User: The target is a DUF4265 domain-containing protein from Actinomycetes, possibly a single domain of it, and the binder is a 63-residue minibinder.

Target: MLRAAVDDVGPGESFEQLWTRRVGDDLFEICCIPFFAYDLALGDVVRADSESGFVIRSVARRSGNGVARVAIVRSEDVEAVHSRLHDLIARTEYLCEWFAPGYVAIDLEPGRSHDELFEELGWLGDAVEVERILI

Starting binder: GEEFYLVEVFPVEKRDGYYKVSAILQNEKGQIYYVVDWVDASDADEDVVEVDFEGNTFTIEIR

The two are predicted to dock like this:
């Protein structure tokens, strides 16, 4: 298990814990969809060691995957919008992980179009904020 | 290890024989950690799950 730095979450240093598997000397494959760490994706192989406290130092090999992150803007809307997001993600056949009821990360596989996903997310309008990272 | 405090824990979700626990932790230095773990439901009580984050054990209510 490794730590990824998260630069813009307020004062002081912030980290996201990422599930990984060791694939070589100081080399680890990311086995989860990152929620907050920038420029990391499912399947990336990264470098870390005990000298850094197992904080990720660099990406050794990109998986080619990207990440879509969706936050529900208003707390009063979380239940209804969560259900719509859940159904949308399932219908478009994406792998996702929920950090919180109002926050989901979606794995963007290389080699398929993501136009339908982002069109569907666009129909949610101002109920959500969407971020697309890497691809 | 380092001592951590729970800043926030989100509703525990049960999936395929596991409990998913997600949380925000803070250590004594004020550093923030975003954490997620899956705990085998056979290792939990009906009302609580124990989870280890960063070498600290937390007891989380299942709701």
């Amino acid at each position: 298990m490794l730590r990824a730095a998260v630069d813009d979450v307020g004062p002081g240093e912030s980290f996201e814990q990422l599930w990984t598997r060791r694939v070589g000397d100081d080399l680890f494959e990311i086995c989860c969809i990152p929620f907050f760490a920038y420029d990391l994706a499912l399947g990336d192989v990264v470098r870390a060691d005990s000298e850094s406290g197992f904080v990720i130092r660099s990406v050794a090999r990109r998986s080619g995957n990207g990440v879509a992150r969706v936050a529900i803007v208003r707390s009063e809307d979380v239940e209804a919008v969560h259900s719509r997001l859940h159904d949308l993600i399932a219908r478009t056949e994406y792998l996702c992980e929920w950090f919180a009821p109002g926050y989901v990360a979606i794995d963007l596989e290389p080699g398929r179009s993501h136009d339908e996903l982002f069109e569907e997310l666009g129909w949610l309008g101002d109920a959500v904020e969407v971020e697309r990272i890497l691809i | 290890g380092e001592e951590f405090y729970l800043v926030e824990v989100f509703p525990v979700e049960k999936r395929d024989g596991y409990y998913k626990v997600s949380a925000i932790l803070q250590n004594e230095k004020g550093q923030i950690y975003y954490v997620v773990d899956w705990v085998d439901a056979s290792d939990a009580d009906e009302d609580v799950v124990e989870v280890d984050f960063e070498g600290n054990t937390f007891t989380i209510e299942i709701r």

What is the site like?

Model: The binder's fourth strand pairs with the target's backbone from E13 to Q17, while other binder residues meet the target's R3, W19 and W98 to P101. All structures and binding effects here are computed, not measured. Each variant is built on and compared with the best design so far, which changes only when I say so. Substituted residues are the binder's; their contacts are the target's.

User: F10 rests on target F99 and A100, I32 and Y34 pair with the target strand, and F53 grazes Q17. Do F10W, I32V, Y34F and F53Y hurt or help?

Model: They hurt predicted binding. The pairing persists and Y53 hydrogen-bonds to Q17, but packing on target P101 and some on W19 disappears, perhaps outweighing that gain.

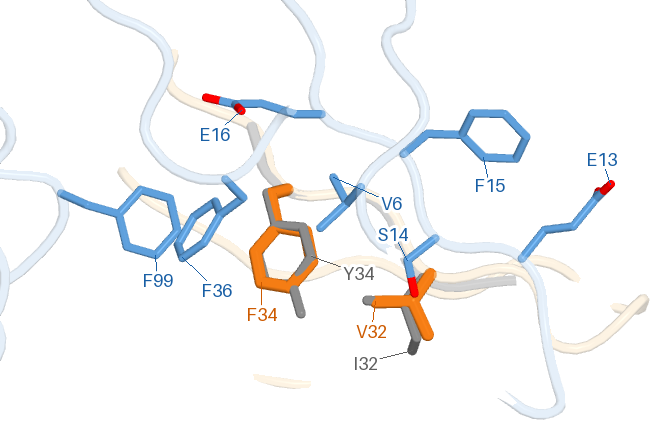
Y34F and I32V near target E13 to E16, F36 and F99, with old side chains gray, new ones orange and target residues blue. Only one of the repeated predictions is pictured each time, with dashes for its possible hydrogen bonds; the text follows the consensus of the predictions, so the two can differ.

User: K20 hydrogen-bonds to target W98's backbone, and V35 touches Q17. Would you expect K20Y with V35T to destabilise the complex?

Model: Yes, it is likely greatly destabilised. No reliable pose emerges, so losing lysine's hydrogen bond is only a possible cause.

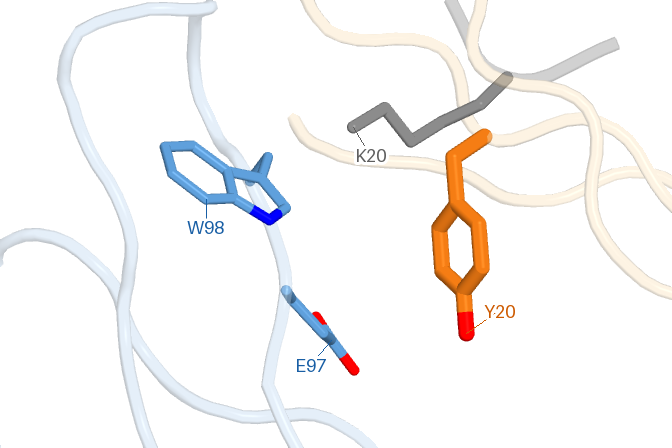
K20Y beside target E97 and W98.

User: Q31 hydrogen-bonds to target E13, and E54 to Q17 while salt-bridging R3. How do Q31M and E54Q change binding?

Model: They erode predicted binding. M31 lies against target F15 and Q54 still bonds Q17, but the E13 bond and R3 bridge vanish. The missing charge pair may matter.

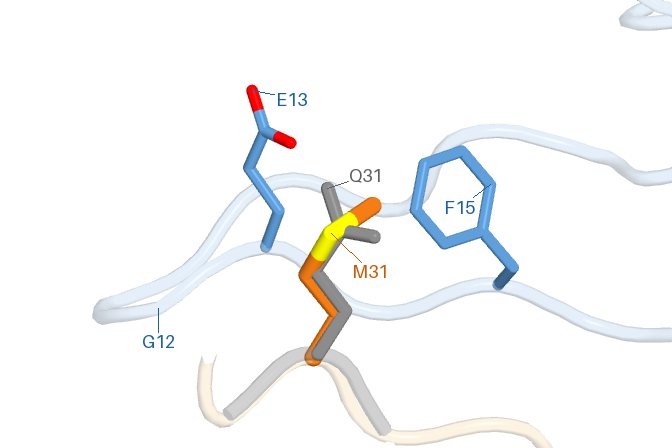
Q31M with target G12, E13 and F15.

User: Y33 contacts target R3 and F15, V35 meets Q17, D37 meets W19, and E54 bridges R3. Is binding preserved with Y33K, V35A, D37W and E54V?

Model: No, predicted binding falls sharply, and the pose is uncertain. Adding a positive charge and removing a negative one beside R3 could be unfavorable.

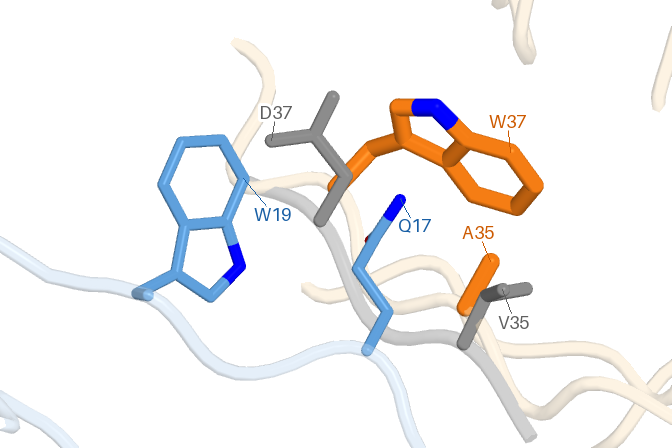
D37W and V35A, overlaid on the earlier pose, near target Q17 and W19.

User: E3 has no steady contact, and D37 leans on target W19. Does the E3K, D37S variant lose affinity?

Model: No, predicted affinity is about the same. K3 stays unengaged and S37 only brushes W19, suggesting the aspartate contributes little.

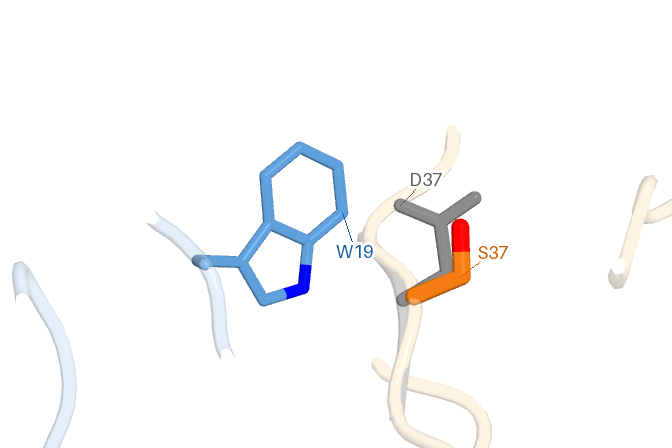
D37S next to target W19.

User: F10 and S22 touch target F99, with S22 also bonding its backbone; D37 meets W19 and F53 grazes Q17. Do F10E, S22A, D37S and F53M give a stronger or weaker binder?

Model: A weaker one, by prediction. E10 puts a charge against nonpolar F99 and A100, alanine cannot make serine's hydrogen bond, and S37 and M53 lose contact. The earlier neutral variant containing D37S points suspicion at the other three.

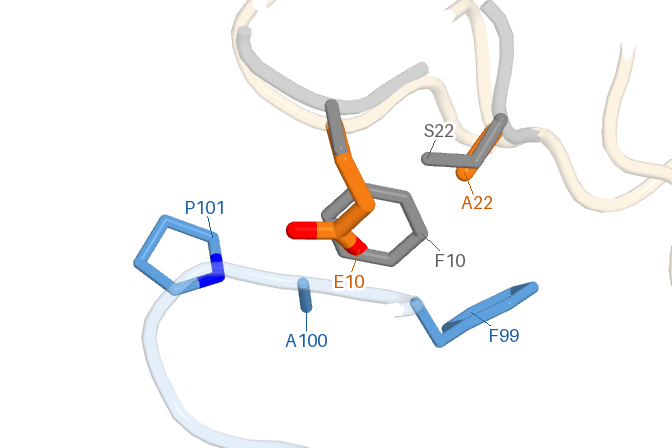
F10E and S22A by target F99, A100 and P101.

User: F10 covers target F99 and A100, while A23 skims F99. Do F10Y and A23M hurt or help?

Model: They help predicted binding, making this the best design so far. Y10 also reaches target P101, while M23 remains peripheral. Broader ring packing may explain it, though neither substitution is isolated.

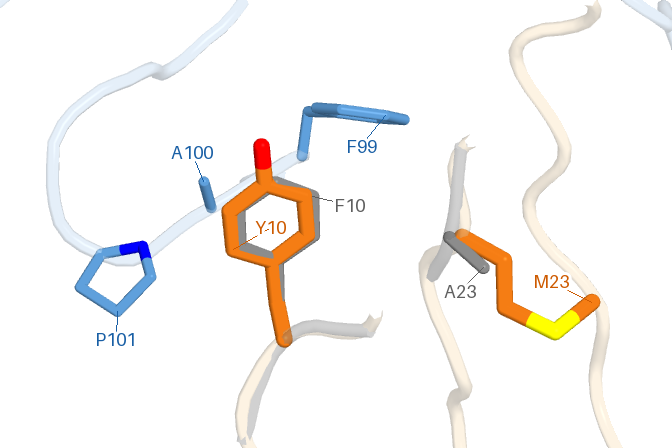
F10Y and A23M with target F99, A100 and P101.

User: V12 and K14 lack steady contacts, Y33 touches target R3 and F15, and W38 touches W19. Would V12F, K14R, Y33F and W38Y destabilise the complex?

Model: No, it is likely stabilised, and all four carry forward. F12 packs against target W98 to A100, F33 and Y38 keep their partners, and R14 stays unengaged. Binder R15 loses a salt bridge to target E97, and the source of the gain is unclear.

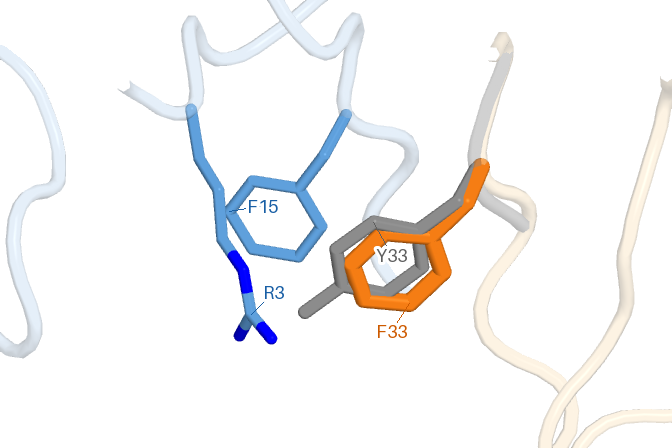
Y33F against target R3 and F15.

User: F12 now sits on target W98 to A100, and E61 has no steady contact. How do F12V and E61P change binding?

Model: They boost predicted binding, giving a new best design so far. Neither new residue holds a contact, but binder P11 regains target P101, R15 regains E97, and Q31 bonds G12's backbone. Valine may let its neighbors settle, though proline could also contribute.

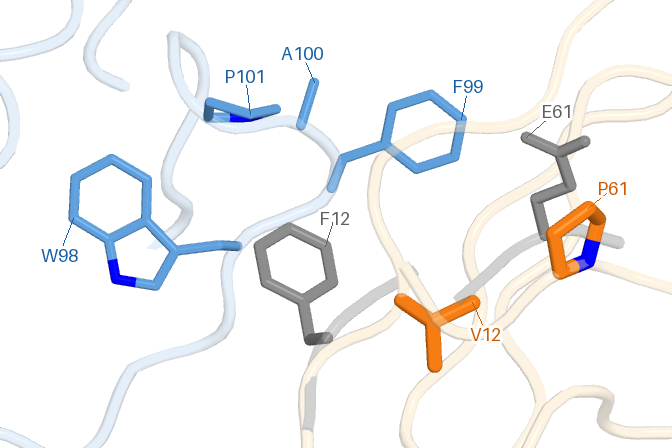
F12V and E61P, with target W98 to P101.

User: E2 and E54 both bridge target R3, Y10 covers F99 to P101, and I24 touches F99. Is binding preserved with E2Q, Y10I, I24E and E54Y?

Model: No, predicted binding is greatly reduced, without a trustworthy pose. Removing both of R3's acidic partners and placing a charge by F99 are plausible causes.

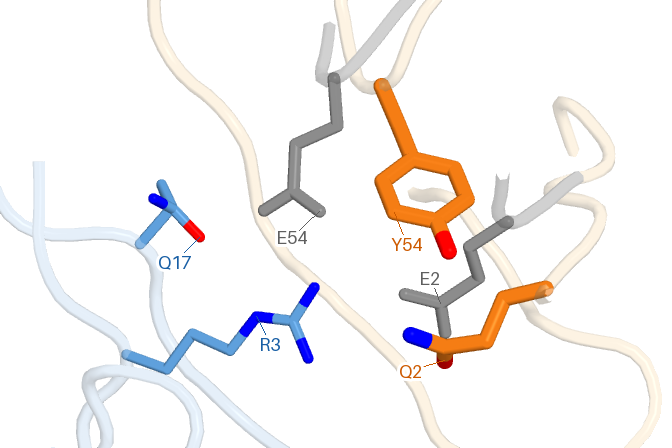
E54Y and E2Q, overlaid on the earlier pose, near target R3 and Q17.

User: Binder E13 sits near the like-charged target E97. Y34 pairs with the target strand and contacts V6, E16, F36 and F99. Does the E13Y, Y34V variant lose affinity?

Model: Yes, a large loss is predicted. Y13 meets target W98 and V34 keeps the pairing, but the R15 bridge to E97 goes. Valine probably fills the ring's space poorly.

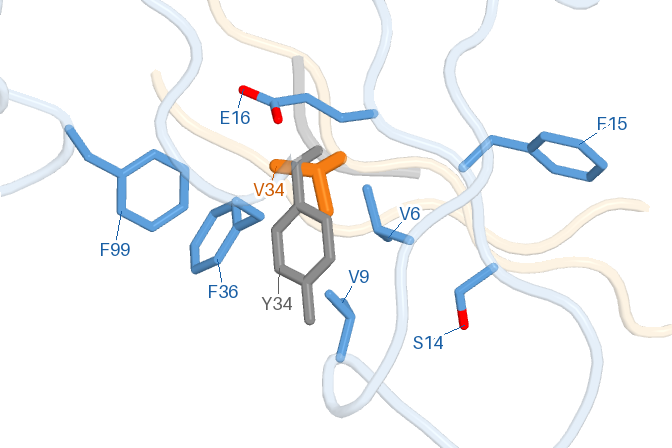
Y34V among target V6, V9, E16, F36 and F99.

User: E2 bridges target R3, and Y10 spans F99 to P101. Do E2L and Y10E give a stronger or weaker binder?

Model: A much weaker one, by prediction. Both positions lose contact, and binder L6 and E8 meet target F99 and P101 instead. Glutamate again seems ill suited to this nonpolar patch.

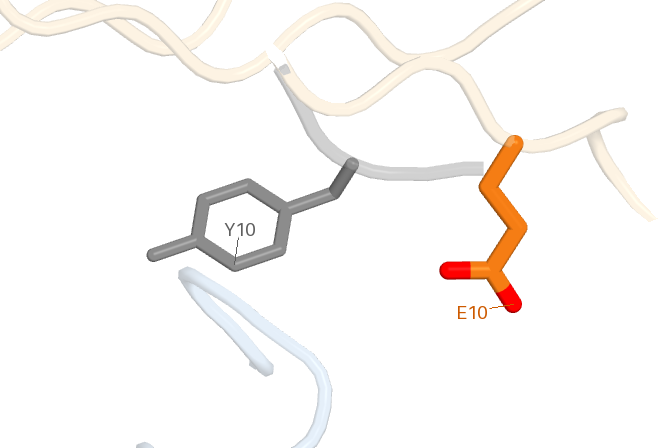
Y10E, with the old binder overlaid on the new pose and no target residue close enough to draw.

User: M23 skims target F99, and F53 now rests on Q17. Do M23F and F53L hurt or help?

Model: They hurt predicted binding. F23 remains marginal and L53 only grazes target M1 and Q17, so a flat ring may cover Q17 better.

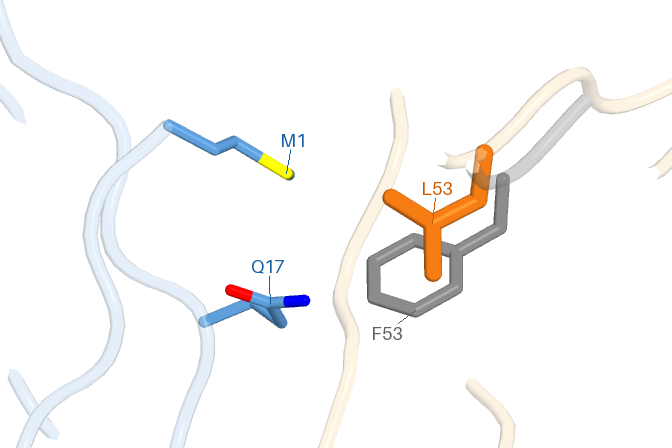
F53L near target M1 and Q17.

User: Y10 covers target F99 to P101, R15 bridges E97, Q31 bonds G12, and I32 pairs with the target strand. Would Y10F, R15E, Q31E and I32T destabilise the complex?

Model: Yes, likely severely. T32 keeps the pairing, but F10 misses P101, the E97 bridge disappears, and E31 approaches target E13. The added acids probably clash with these target glutamates.

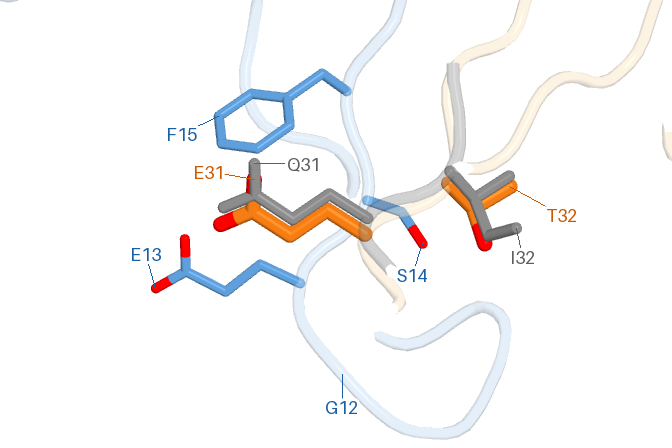
I32T and Q31E along target G12 to F15.

User: R15 bridges target E97 and E54 bridges R3, while D52 and R63 lack steady contacts. How do R15K, D52E, E54D and R63N change binding?

Model: They sharply erode predicted binding. D54 keeps its bridge, E52 and N63 stay unengaged, and K15 loses E97, although binder K20 now bridges it. Arginine's reach and broad charged tip may matter beyond charge alone.

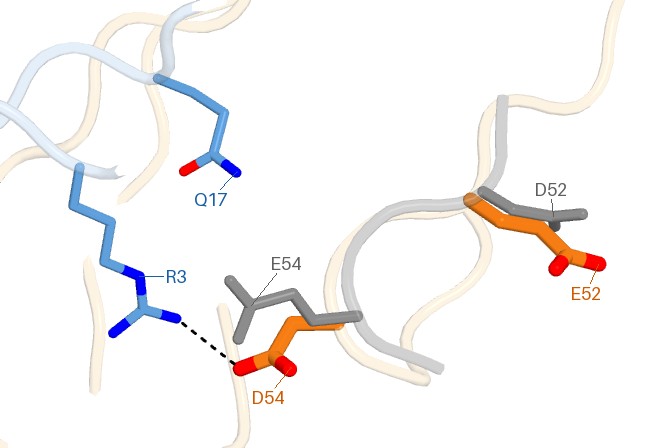
E54D and D52E, with target R3 and Q17.

User: P11 touches target P101, and D45 has no steady contact. Is binding preserved with P11L and D45S?

Model: No, predicted binding is reduced. L11 spreads across target W98 to P101, but binder Y10 loses P101, I24 loses F99, and Y38 loses a hydrogen bond to E97. Leucine may displace its neighbors.

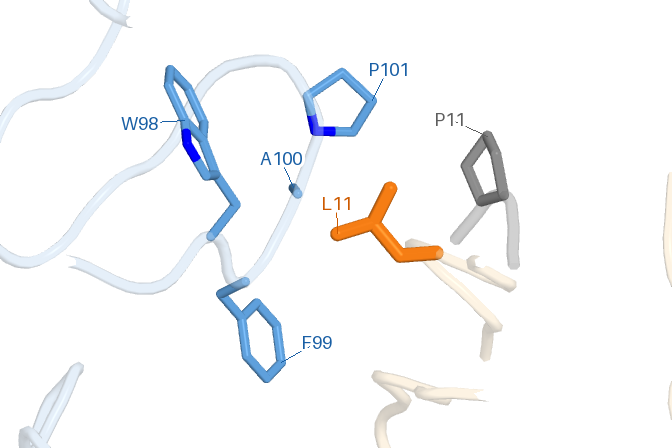
P11L against target W98 to P101.

User: Q31 bonds target G12 and touches F15, while F53 rests on Q17. Does the Q31Y, F53Y variant lose affinity?

Model: No, predicted affinity holds roughly steady. Y31 trades its hydrogen bond for packing on target E13, and Y53 adds a bond to Q17, perhaps an even exchange.

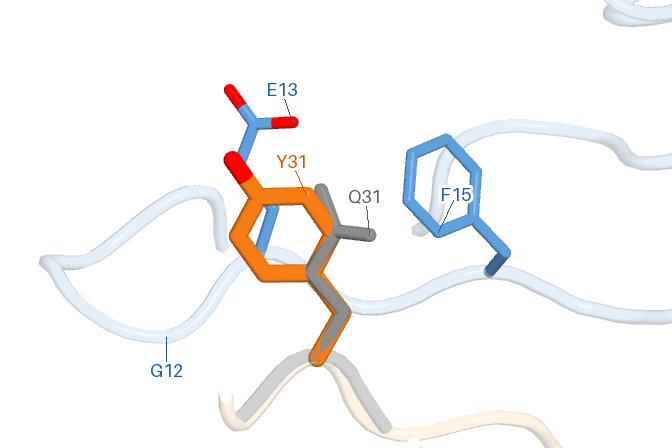
Q31Y beside target G12, E13 and F15.

User: V36 contacts target F35 and F99 and makes a backbone hydrogen bond with W19; E46 has no steady contact. Do V36T and E46D give a stronger or weaker binder?

Model: Neither; predicted binding is about equivalent. D46 stays unengaged, and T36 loses the packing but keeps the backbone bond, which may matter more.

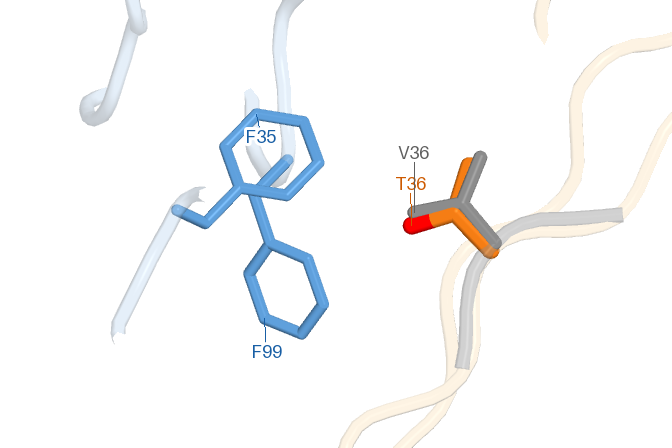
V36T near target F35 and F99.

User: R15 bridges target E97, and F33 lies on R3 and F15. Do R15N and F33M hurt or help?

Model: They hurt predicted binding greatly. M33 keeps both partners, but neutral N15 loses E97. Every variant replacing R15 fares far worse, which implicates the arginine, though it never changes alone.

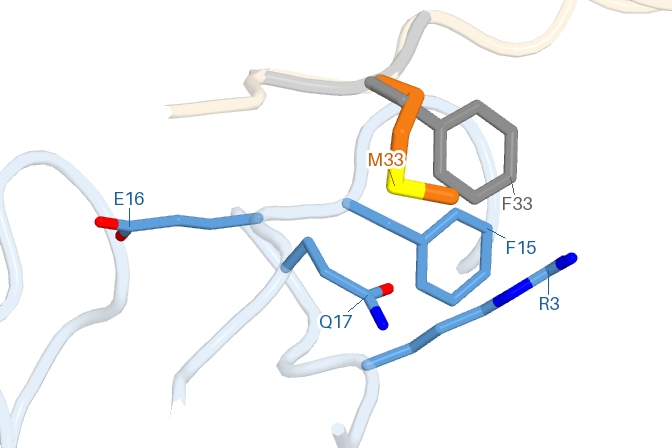
F33M with target R3, F15, E16 and Q17.

User: Which design comes out best overall?

Model: The one carrying F10Y, K14R, A23M, Y33F, W38Y and E61P, with position 12 back to valine. It is predicted to bind far better than the start, with a confidently modelled interface.

Final binder: GEEFYLVEVYPVERRDGYYKVSMILQNEKGQIFYVVDYVDASDADEDVVEVDFEGNTFTIPIR

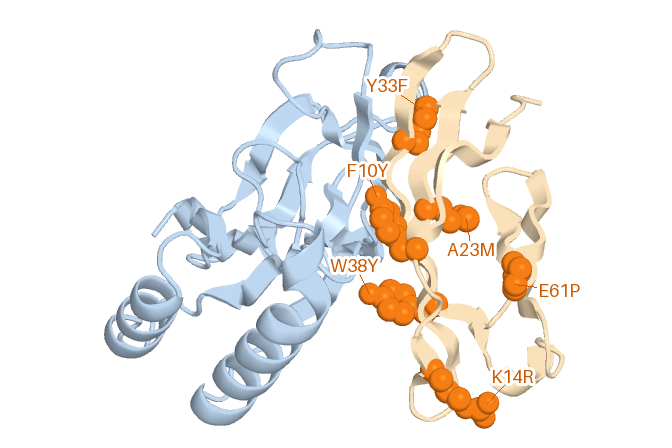
The final complex, with the target pale blue, the binder pale orange and side chains that differ from the start as orange spheres.

User: What does this target want from a binder?

Model: The predictions favor a strand pairing with target E13 to Q17 through binder positions 32 and 34, with aromatic rings at 33, 34, 38 and 53. The target's nonpolar F99 to P101 patch suits binder Y10, P11 and I24, with K20 and S22 bonding the nearby backbone. Charges should be complementary: binder R15 for target E97, and binder E2 and E54 for target R3. Binder positions 36 and 37 appear more tolerant.

The predictions discourage acids facing target F99 or E13, replacing binder R15, shrinking binder Y34, and adding bulk that costs neighboring contacts. Since substitutions always come in groups, each preference remains an inference.